The binder covers a face of the endoribonuclease YbeY from Actinomycetota where strands bearing both acidic and hydrophobic side chains meet neighbouring loops and helices. It is a nanobody, numbered here sequentially along its chain, as is the target. Every structure and outcome below is computed, and none comes from measurement.

Target sequence: MEVEARLGDGAQRVDLAPLVDHVRFACAQVGIERATVGLVVISPDEMADISGAHRGTPEPTDVLSFPVDGPEARDWPTEGPPPELGDILICPEAAQEPLTTLAVHGLLHLVGYDHEVDDGEMLALQDDIVHAAGSA

Starting nanobody: QVQLVESGGGLVQAGGSLRLSCAASGSIFSLYAMGWYRQAPGKQRELVATITFVGFIFYADSVKGRFTISRDNAKNTVYLQMNSLKPEDTAVYYCRHVQLTEYGTEDYWGQGTQVTVSS

Here is the predicted structure of the unmutated complex.
């Protein structure tokens, strides 16, 4: 499991390690042992630009997911190269939830969960993962 | 609608180099990821290299250090520089674009370009 993470230009400085750890944990919980994932923390201005281009609204949102192989990752062949799940983009200034919850949320979207069209399965799984990972 | 045009394939001796190009035309949303995949006869399609929307680059282990993916967003073009080619690299190489639209993720594939590496 390979998670690459960075702070974007102008982004709020946050500790990336817990976000990376939660993404790794979430992958394991959904049965994905081999994959690559990108995670970037970005500024409100950059998130607003991306949200405007992607969703038609120029306001920043807290997390976006840009899947590549992620929707197919749970049925990925065991031979050959691992799936590239895609990118998770997080804007701390727009967050109304812990950033670690947003990282799990973004990961679940990368792999094909969609809480807007399911029967509550994604948010229930998200809650289970966050509780299992984030006890302090 | 998006059309992908691959070029740069061909026959090359082992140890040689080729550069693949994949240009996208049509209605292109600016938020996209790009990649190269290959399929040899009798084998499953495999990932060669990807470059994501935010610029993360990933390579298959078999090509690390020999292949380099790059992109030119102004031209909507992705490149694969292939150096130190081996007979095992012989395959049809496919370009992939993944675009995010207001209707979700759209996945586009080229028709493929043959790369043949002779010993």
């Amino acid at each position: 499991m390979e998670v690459e993470a960075r702070l974007g230009d102008g982004a709020q400085r946050v500790d990336l390690a817990p976000l990376v750890d939660h993404v790794r944990f979430a992958c394991a919980q959904v049965g994905i042992e081999r994959a690559t994932v990108g995670l970037v923390v970005i500024s409100p201005d950059e998130m607003a630009d991306i949200s405007g281009a992607h969703r038609g609204t120029p306001e920043p949102t807290d997390v976006l997911s840009f899947p590549v192989d992620g929707p197919e990752a749970r049925d990925w062949p065991t031979e050959g190269p691992p799936p590239e799940l895609g990118d998770i983009l997080i804007c701390p200034e727009a967050a109304q939830e812990p950033l670690t919850t947003l990282a799990v949320h973004g990961l679940l979207h990368l792999v094909g969960y969609d809480h807007e069209v399911d029967d509550g399965e994604m948010l229930a799984l998200q809650d289970d993962i966050v509780h299992a990972a984030g006890s302090a | 609608q998006v059309q992908l045009v691959e070029s740069g394939g061909g026959l090359v001796q082992a140890g040689g180099s080729l550069r693949l190009s994949c240009a996208a035309s049509g209605s292109i949303f600016s938020l996209y990821a790009m990649g190269w995949y290959r399929q040899a006869p009798g084998k499953q399609r495999e990932l060669v290299a990807t470059i994501t929307f935010v610029g993360f680059i990933f390579y298959a282990d078999s090509v690390k250090g020999r292949f380099t993916i790059s992109r030119d967003n102004a031209k909507n073009t992705v490149y694969l520089q292939m150096n130190s080619l081996k007979p095992e690299d012989t395959a049809v190489y496919y370009c992939r674009h993944v675009q995010l639209t207001e209707y979700g993720t759209e996945d586009y594939w080229g028709q493929g370009t043959q790369v043949t590496v002779s010993s």

Each mutant is built from, and compared with, the best design so far, called the reference. Edited residues always belong to the binder.

The first mutant combines Thr50→Tyr and Phe58→His in CDR2. Thr50 grazes target Glu84, while Phe58 rests against target Glu4, Thr36 and Glu84. By prediction, this variant may well bind less tightly than the reference. It has no reliable placement on the target, so contacts cannot explain the loss, and the starting design stays.

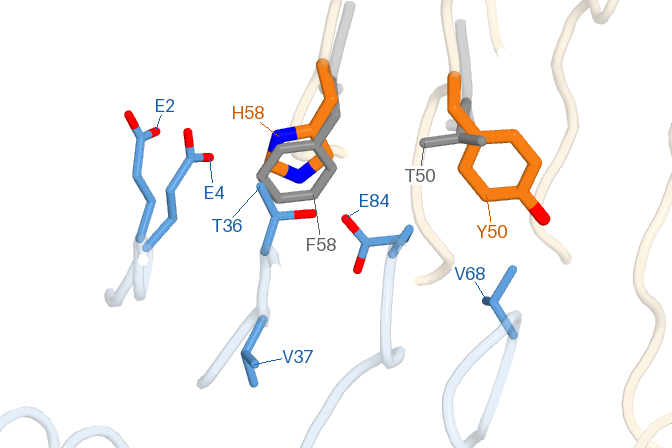
Phe58→His and Thr50→Tyr near target Glu4, Thr36, Val68 and Glu84, with old side chains gray, new ones orange and target residues blue. The close-ups each come from a single predicted structure, whose polar contacts are dashed; the text goes by what most predictions agree on, which may be fewer bonds.

Phe56→Leu and Phe58→Gly remove two CDR2 rings, the first lying on target Glu4, Arg6, Gly38 and Leu39, the second on Glu4, Thr36 and Glu84. Once they are made, the binder is predicted to grip far more tightly, and this mutant becomes the reference. Leu56 only brushes the strands and Gly58 makes no lasting contact, though binder Tyr37 and Phe53 gain packing on target Asp69 and Val68. Relief of crowding is possible, but the contacts do not explain so large a gain.

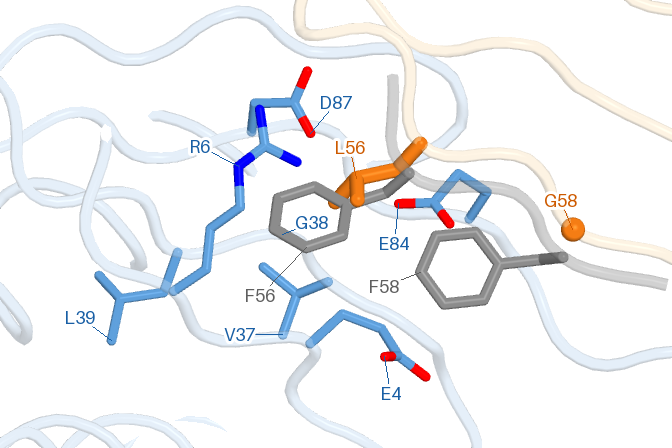
Phe56→Leu and Phe58→Gly near target Glu4, Arg6, Gly38 and Glu84.

Thr50→Val changes the light contact with target Glu84, and Glu102→Arg reverses a CDR3 charge lying against target Arg55. The pair is computed to underperform the reference by a wide margin. No dependable complex emerges; repulsion between the two arginines is a plausible cause.

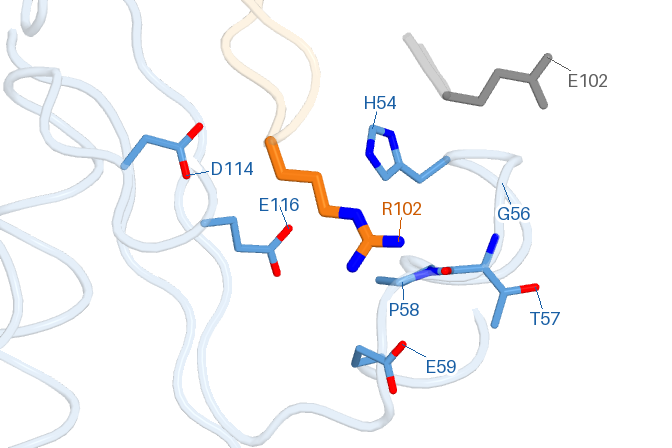
Glu102→Arg, overlaid on the reference pose, near target His54, Gly56 and Glu59.

Glu102→Arg, again beside target Arg55, is next paired with Thr105→Asn, at a CDR3 residue that skims target Pro67. Predicted binding drops steeply. The binding geometry is again uncertain, and suspicion falls on the shared edit.

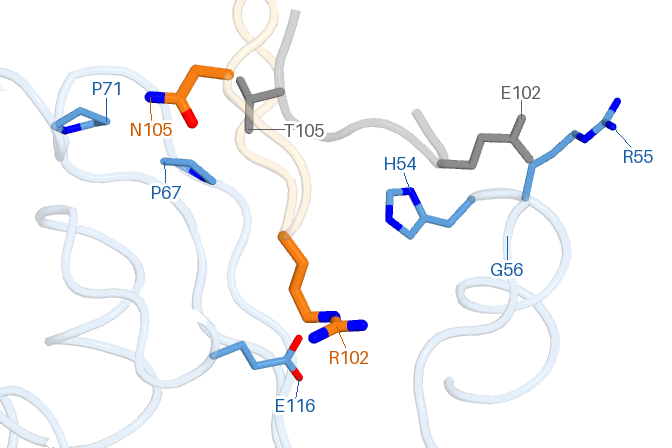
Glu102→Arg and Thr105→Asn, overlaid on the reference pose, near target His54, Arg55 and Pro67.

Gly58→Arg adds a side chain where there is no stable contact, while Glu102→Arg once more replaces the neighbour of target Arg55. So edited, the binder is expected to bind much less strongly, and its position is unresolved. Similar losses with three different partner edits suggest that Arg102 is poorly tolerated. The reference still carries Leu56 and Gly58.

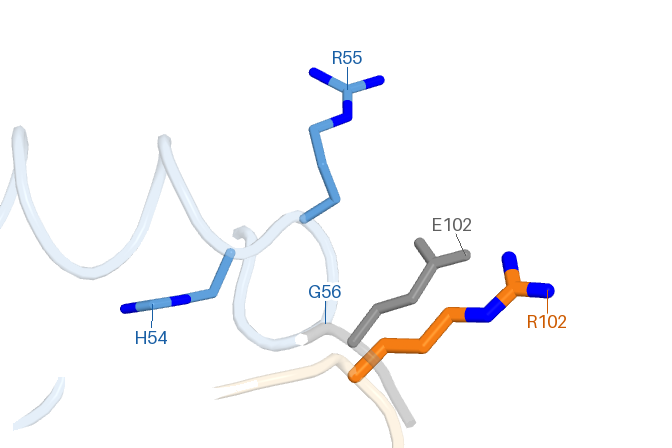
Glu102→Arg near target His54, Arg55 and Gly56.

Phe29→Tyr in CDR1 and Thr101→Leu in CDR3 alter residues that lightly touch Ala53 and His54, respectively, on a target helix. They render the binder far less potent at binding, as modelled, and are dropped. Without a trustworthy structure, neither edit can be singled out.

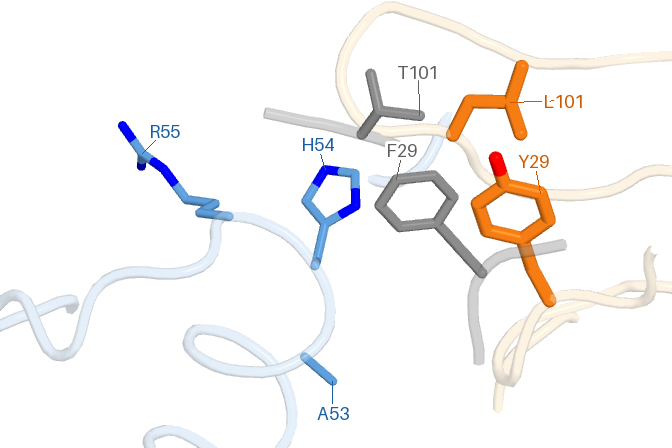
Thr101→Leu and Phe29→Tyr near target Ala53, His54 and Arg55.

Phe29→Trp enlarges the ring near target Ala53, and Leu56→Ala shortens a side chain that brushes target Glu4, Arg6, Gly38 and Asp87. This mutant may well bind much less tightly than the reference, according to the prediction. Trp29 remains marginal and Ala56 loses steady contact. Binder Val54 also gives up its backbone hydrogen bond to target Arg6 and its packing on Val40, so bulk at position 56 may help seat CDR2.

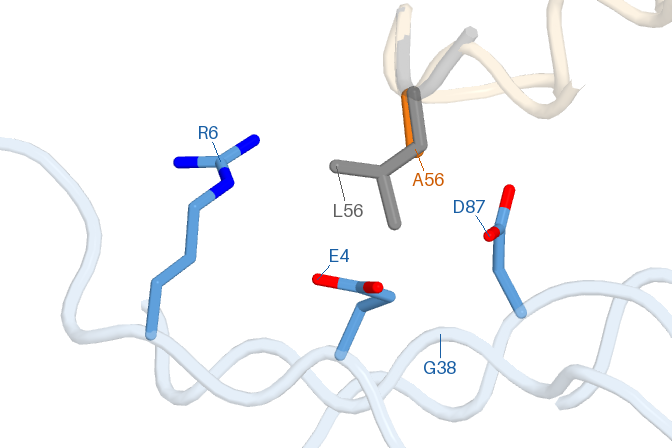
Leu56→Ala near target Glu4, Arg6, Gly38 and Asp87.

Leu56→Phe restores the ring at that lightly held strand site, together with Thr105→Asn at the edge of target Pro67. With both made, the modelled grip is tighter, and the mutant becomes the reference. Phe56 covers target Glu4, Arg6, Gly38, Leu39 and Val40, Asn105 stays peripheral, and framework Gln44 reaches target Pro77. A broad ring probably suits the flat patch over Gly38. If so, the earlier gain owed more to removing Phe58 than to introducing Leu56.

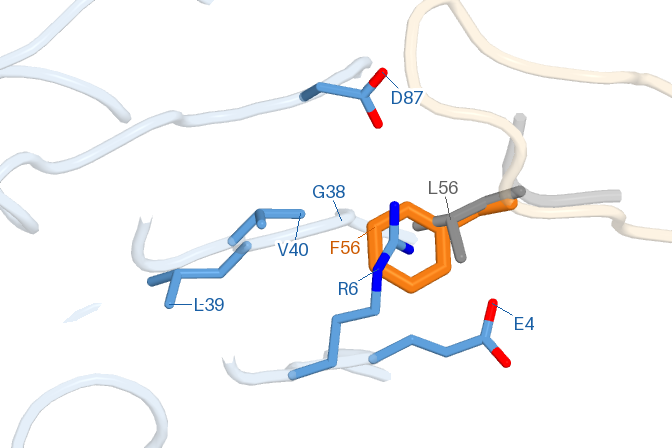
Leu56→Phe near target Glu4, Arg6, Gly38, Leu39 and Val40.

In CDR3, Val98→Asp changes a residue grazing target Pro67, and Leu100→Tyr one nestled against target His54 and Phe66. The combination falls far short of the reference in predicted binding and is discarded. No clear binding mode is obtained, although a new carboxylate near nonpolar Pro67 and acidic Asp69 of the target could be costly.

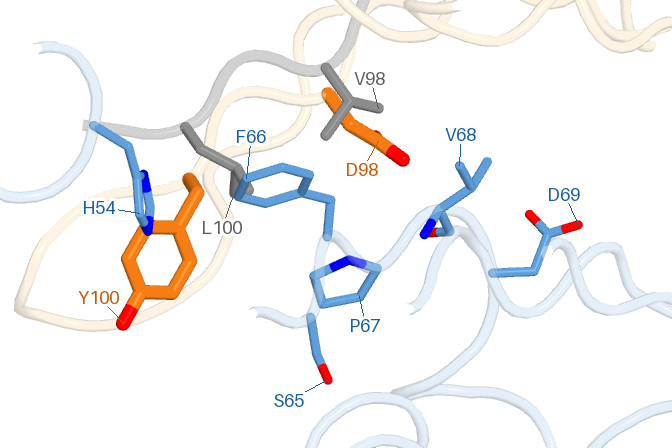
Leu100→Tyr and Val98→Asp, overlaid on the reference pose, near target His54, Phe66, Pro67 and Asp69.

Thr50→Val and Gly58→Arg are now combined; Thr50 just reaches target Glu84, and Gly58 holds nothing steadily. Computed binding goes up, and both edits enter the reference. Arg58 forms salt bridges with target Glu4 and Glu84, packs against Thr36 and hydrogen-bonds to the Val37 backbone, while Val50 brushes target Val68. Binder Phe29 and Leu31 also engage target His54. Charge complementarity probably contributes, though neither edit is isolated. Their earlier showings now look more attributable to Arg102.

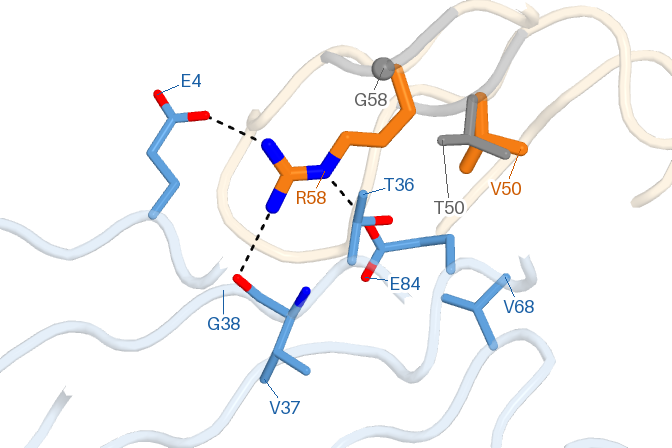
Gly58→Arg and Thr50→Val near target Glu4, Thr36, Val37, Val68 and Glu84.

Phe53→Leu trims a CDR2 ring seated on target Phe66 and Val68. Arg96→Ile removes a CDR3 side chain that salt-bridges target Asp69 and hydrogen-bonds to the Val68 backbone. With these edits, the binder is predicted to bind far less strongly. It adopts no convincing orientation, and losing either the aromatic packing or the charge pair could be responsible.

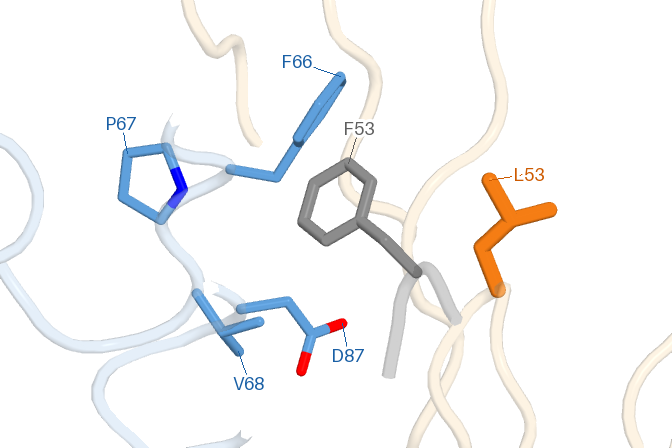
Phe53→Leu, overlaid on the reference pose, near target Phe66, Val68 and Asp87.

Arg58→Phe replaces the partner of target Glu4 and Glu84, and Asn105→Ser shortens a residue now resting on target Pro67. The edits leave the binder less potent in modelled binding, so the reference stands. Phe58 lies over the same glutamates without offsetting their charge, Ser105 loses contact, and CDR1 slips from target His54. An aromatic ring seems a poorer match than arginine for this acidic patch.

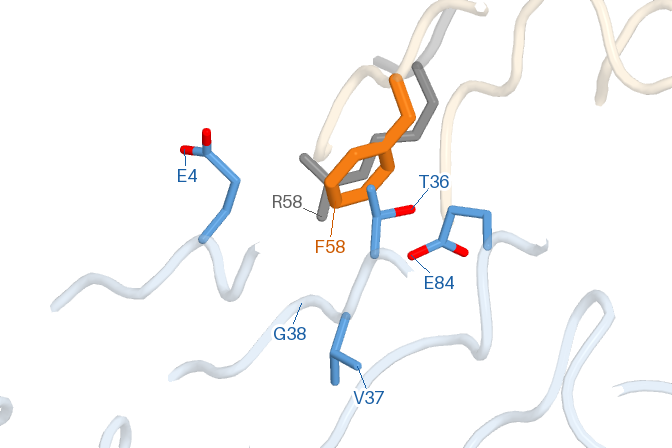
Arg58→Phe near target Glu4, Thr36 and Glu84.

Val54→Gly deletes a CDR2 side chain tucked against target Val40, Asp87 and Leu89, while Arg96→Tyr replaces the partner of target Asp69. This variant may well bind far less tightly than the reference, the prediction indicates. Gly54 retains the backbone hydrogen bonds to target Arg6 and Asp87, and Tyr96 still bonds to the Val68 backbone. Hydrogen bonds alone thus appear insufficient once the hydrophobic packing and the salt bridge are both gone.

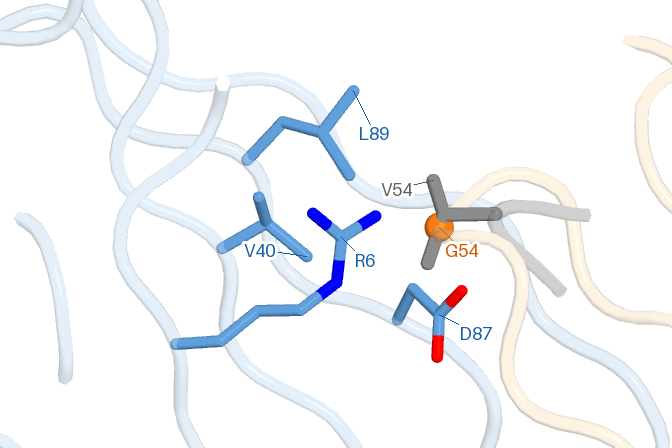
Val54→Gly near target Arg6, Val40, Asp87 and Leu89.

Thr101→Tyr enlarges a residue skimming target His54, and Glu102→Ser shortens one that lies on target Arg55 and shares a main-chain hydrogen bond with His54. After these edits the expected grip is about the same, and the reference is kept. Tyr101 barely meets the helix, and Ser102 preserves the main-chain bond. The negative charge seems dispensable, so the trouble with Arg102 may lie in its added positive charge or length.

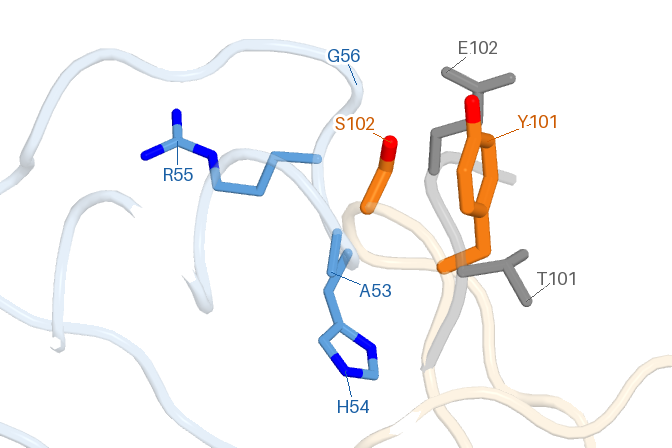
Glu102→Ser and Thr101→Tyr near target Ala53, His54 and Arg55.

Phe29→Tyr and Ser30→Thr modify CDR1, where Phe29 leans on target Ala53 and His54 and Ser30 grazes them. The pair roughly matches the reference in predicted binding and is not retained. Both residues keep their predecessors' contacts. Tyr29 is tolerated here, which hints that Leu101 mattered in the earlier loss, although the background differs and bulkier Tyr101 is accepted.

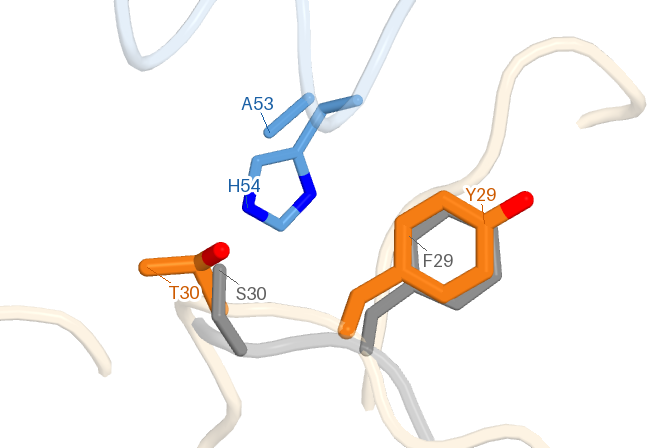
Phe29→Tyr and Ser30→Thr near target Ala53 and His54.

Phe29→Leu shrinks that same ring, and Leu31→Gly removes a side chain set against target Ile50, His54 and Phe66. Computed binding stays about level, leaving the reference unchanged. Leu29 still meets target His54, and Gly31 keeps the backbone hydrogen bond to it. Binder Phe53 picks up target Ile50 and Leu89 while leaving Val68, perhaps compensating for the missing leucine.

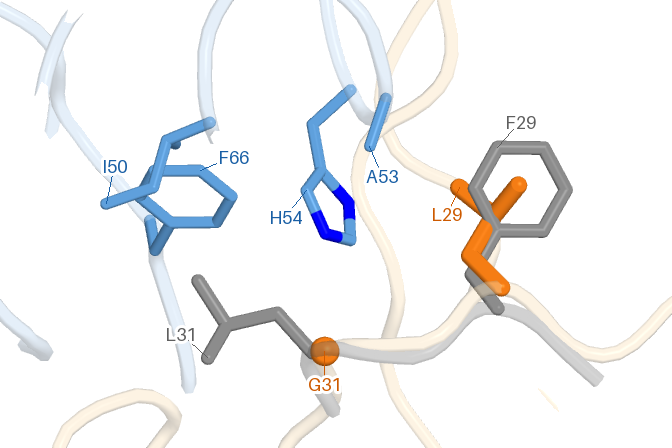
Leu31→Gly and Phe29→Leu near target Ile50, Ala53, His54 and Phe66.

Arg58→Met removes the charge facing target Glu4 and Glu84, and Leu100→Tyr enlarges a residue on target Phe66. Edited this way, the binder is expected to bind about as strongly as the reference. Met58 contacts target Thr36 and Pro82, while Tyr100 stacks against target Phe66 and Pro67 and hydrogen-bonds to the Pro67 backbone. These contacts may offset the lost salt bridges, or the bridges may not be essential. The tolerance of Tyr100 points to Asp98 as the likelier earlier problem.

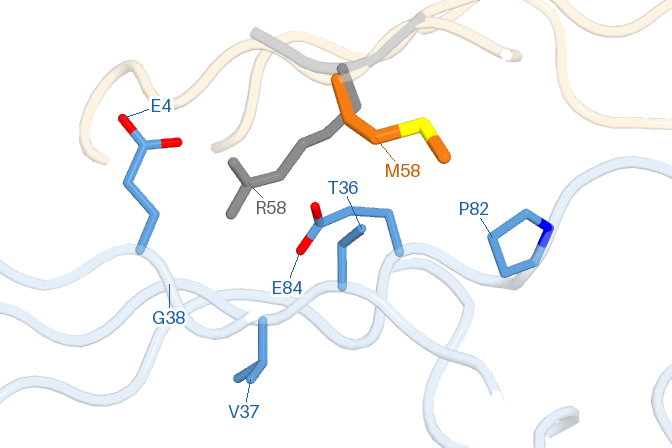
Arg58→Met near target Glu4, Thr36, Pro82 and Glu84.

The best design overall differs from the start by Thr50→Val, Phe58→Arg and Thr105→Asn. It is predicted to bind far better, and its interface is modelled with confidence.

Final nanobody: QVQLVESGGGLVQAGGSLRLSCAASGSIFSLYAMGWYRQAPGKQRELVAVITFVGFIRYADSVKGRFTISRDNAKNTVYLQMNSLKPEDTAVYYCRHVQLTEYGNEDYWGQGTQVTVSS

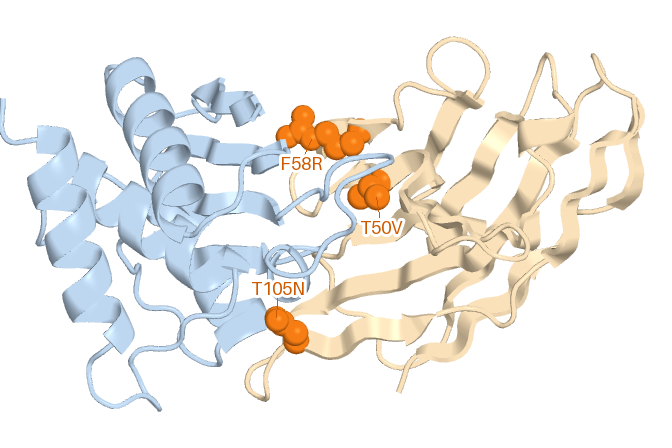
The final complex, with the target pale blue, the binder pale orange and side chains that differ from the start as orange spheres.

Because every mutant carries two edits, the preferences at single positions remain inferences. The predictions favor a binder whose CDR2 lies along the target strands, with Phe53 on target Phe66 and Val68, hydrophobic Val54 against Val40 and Leu89, and aromatic Phe56 over Gly38. Position 58 appears to suit arginine between target Glu4 and Glu84, with methionine acceptable alongside Tyr100. In CDR3, the predictions favor Arg96 paired with target Asp69, and leucine or tyrosine at position 100 against target Phe66. Near target His54, backbone hydrogen bonds persist through several side-chain changes, and CDR1 accepts smaller residues. The changes to avoid are arginine at 102 beside target Arg55, loss of Arg96, and probably a ring at 58, aspartate at 98 or trimming of positions 53, 54 and 56.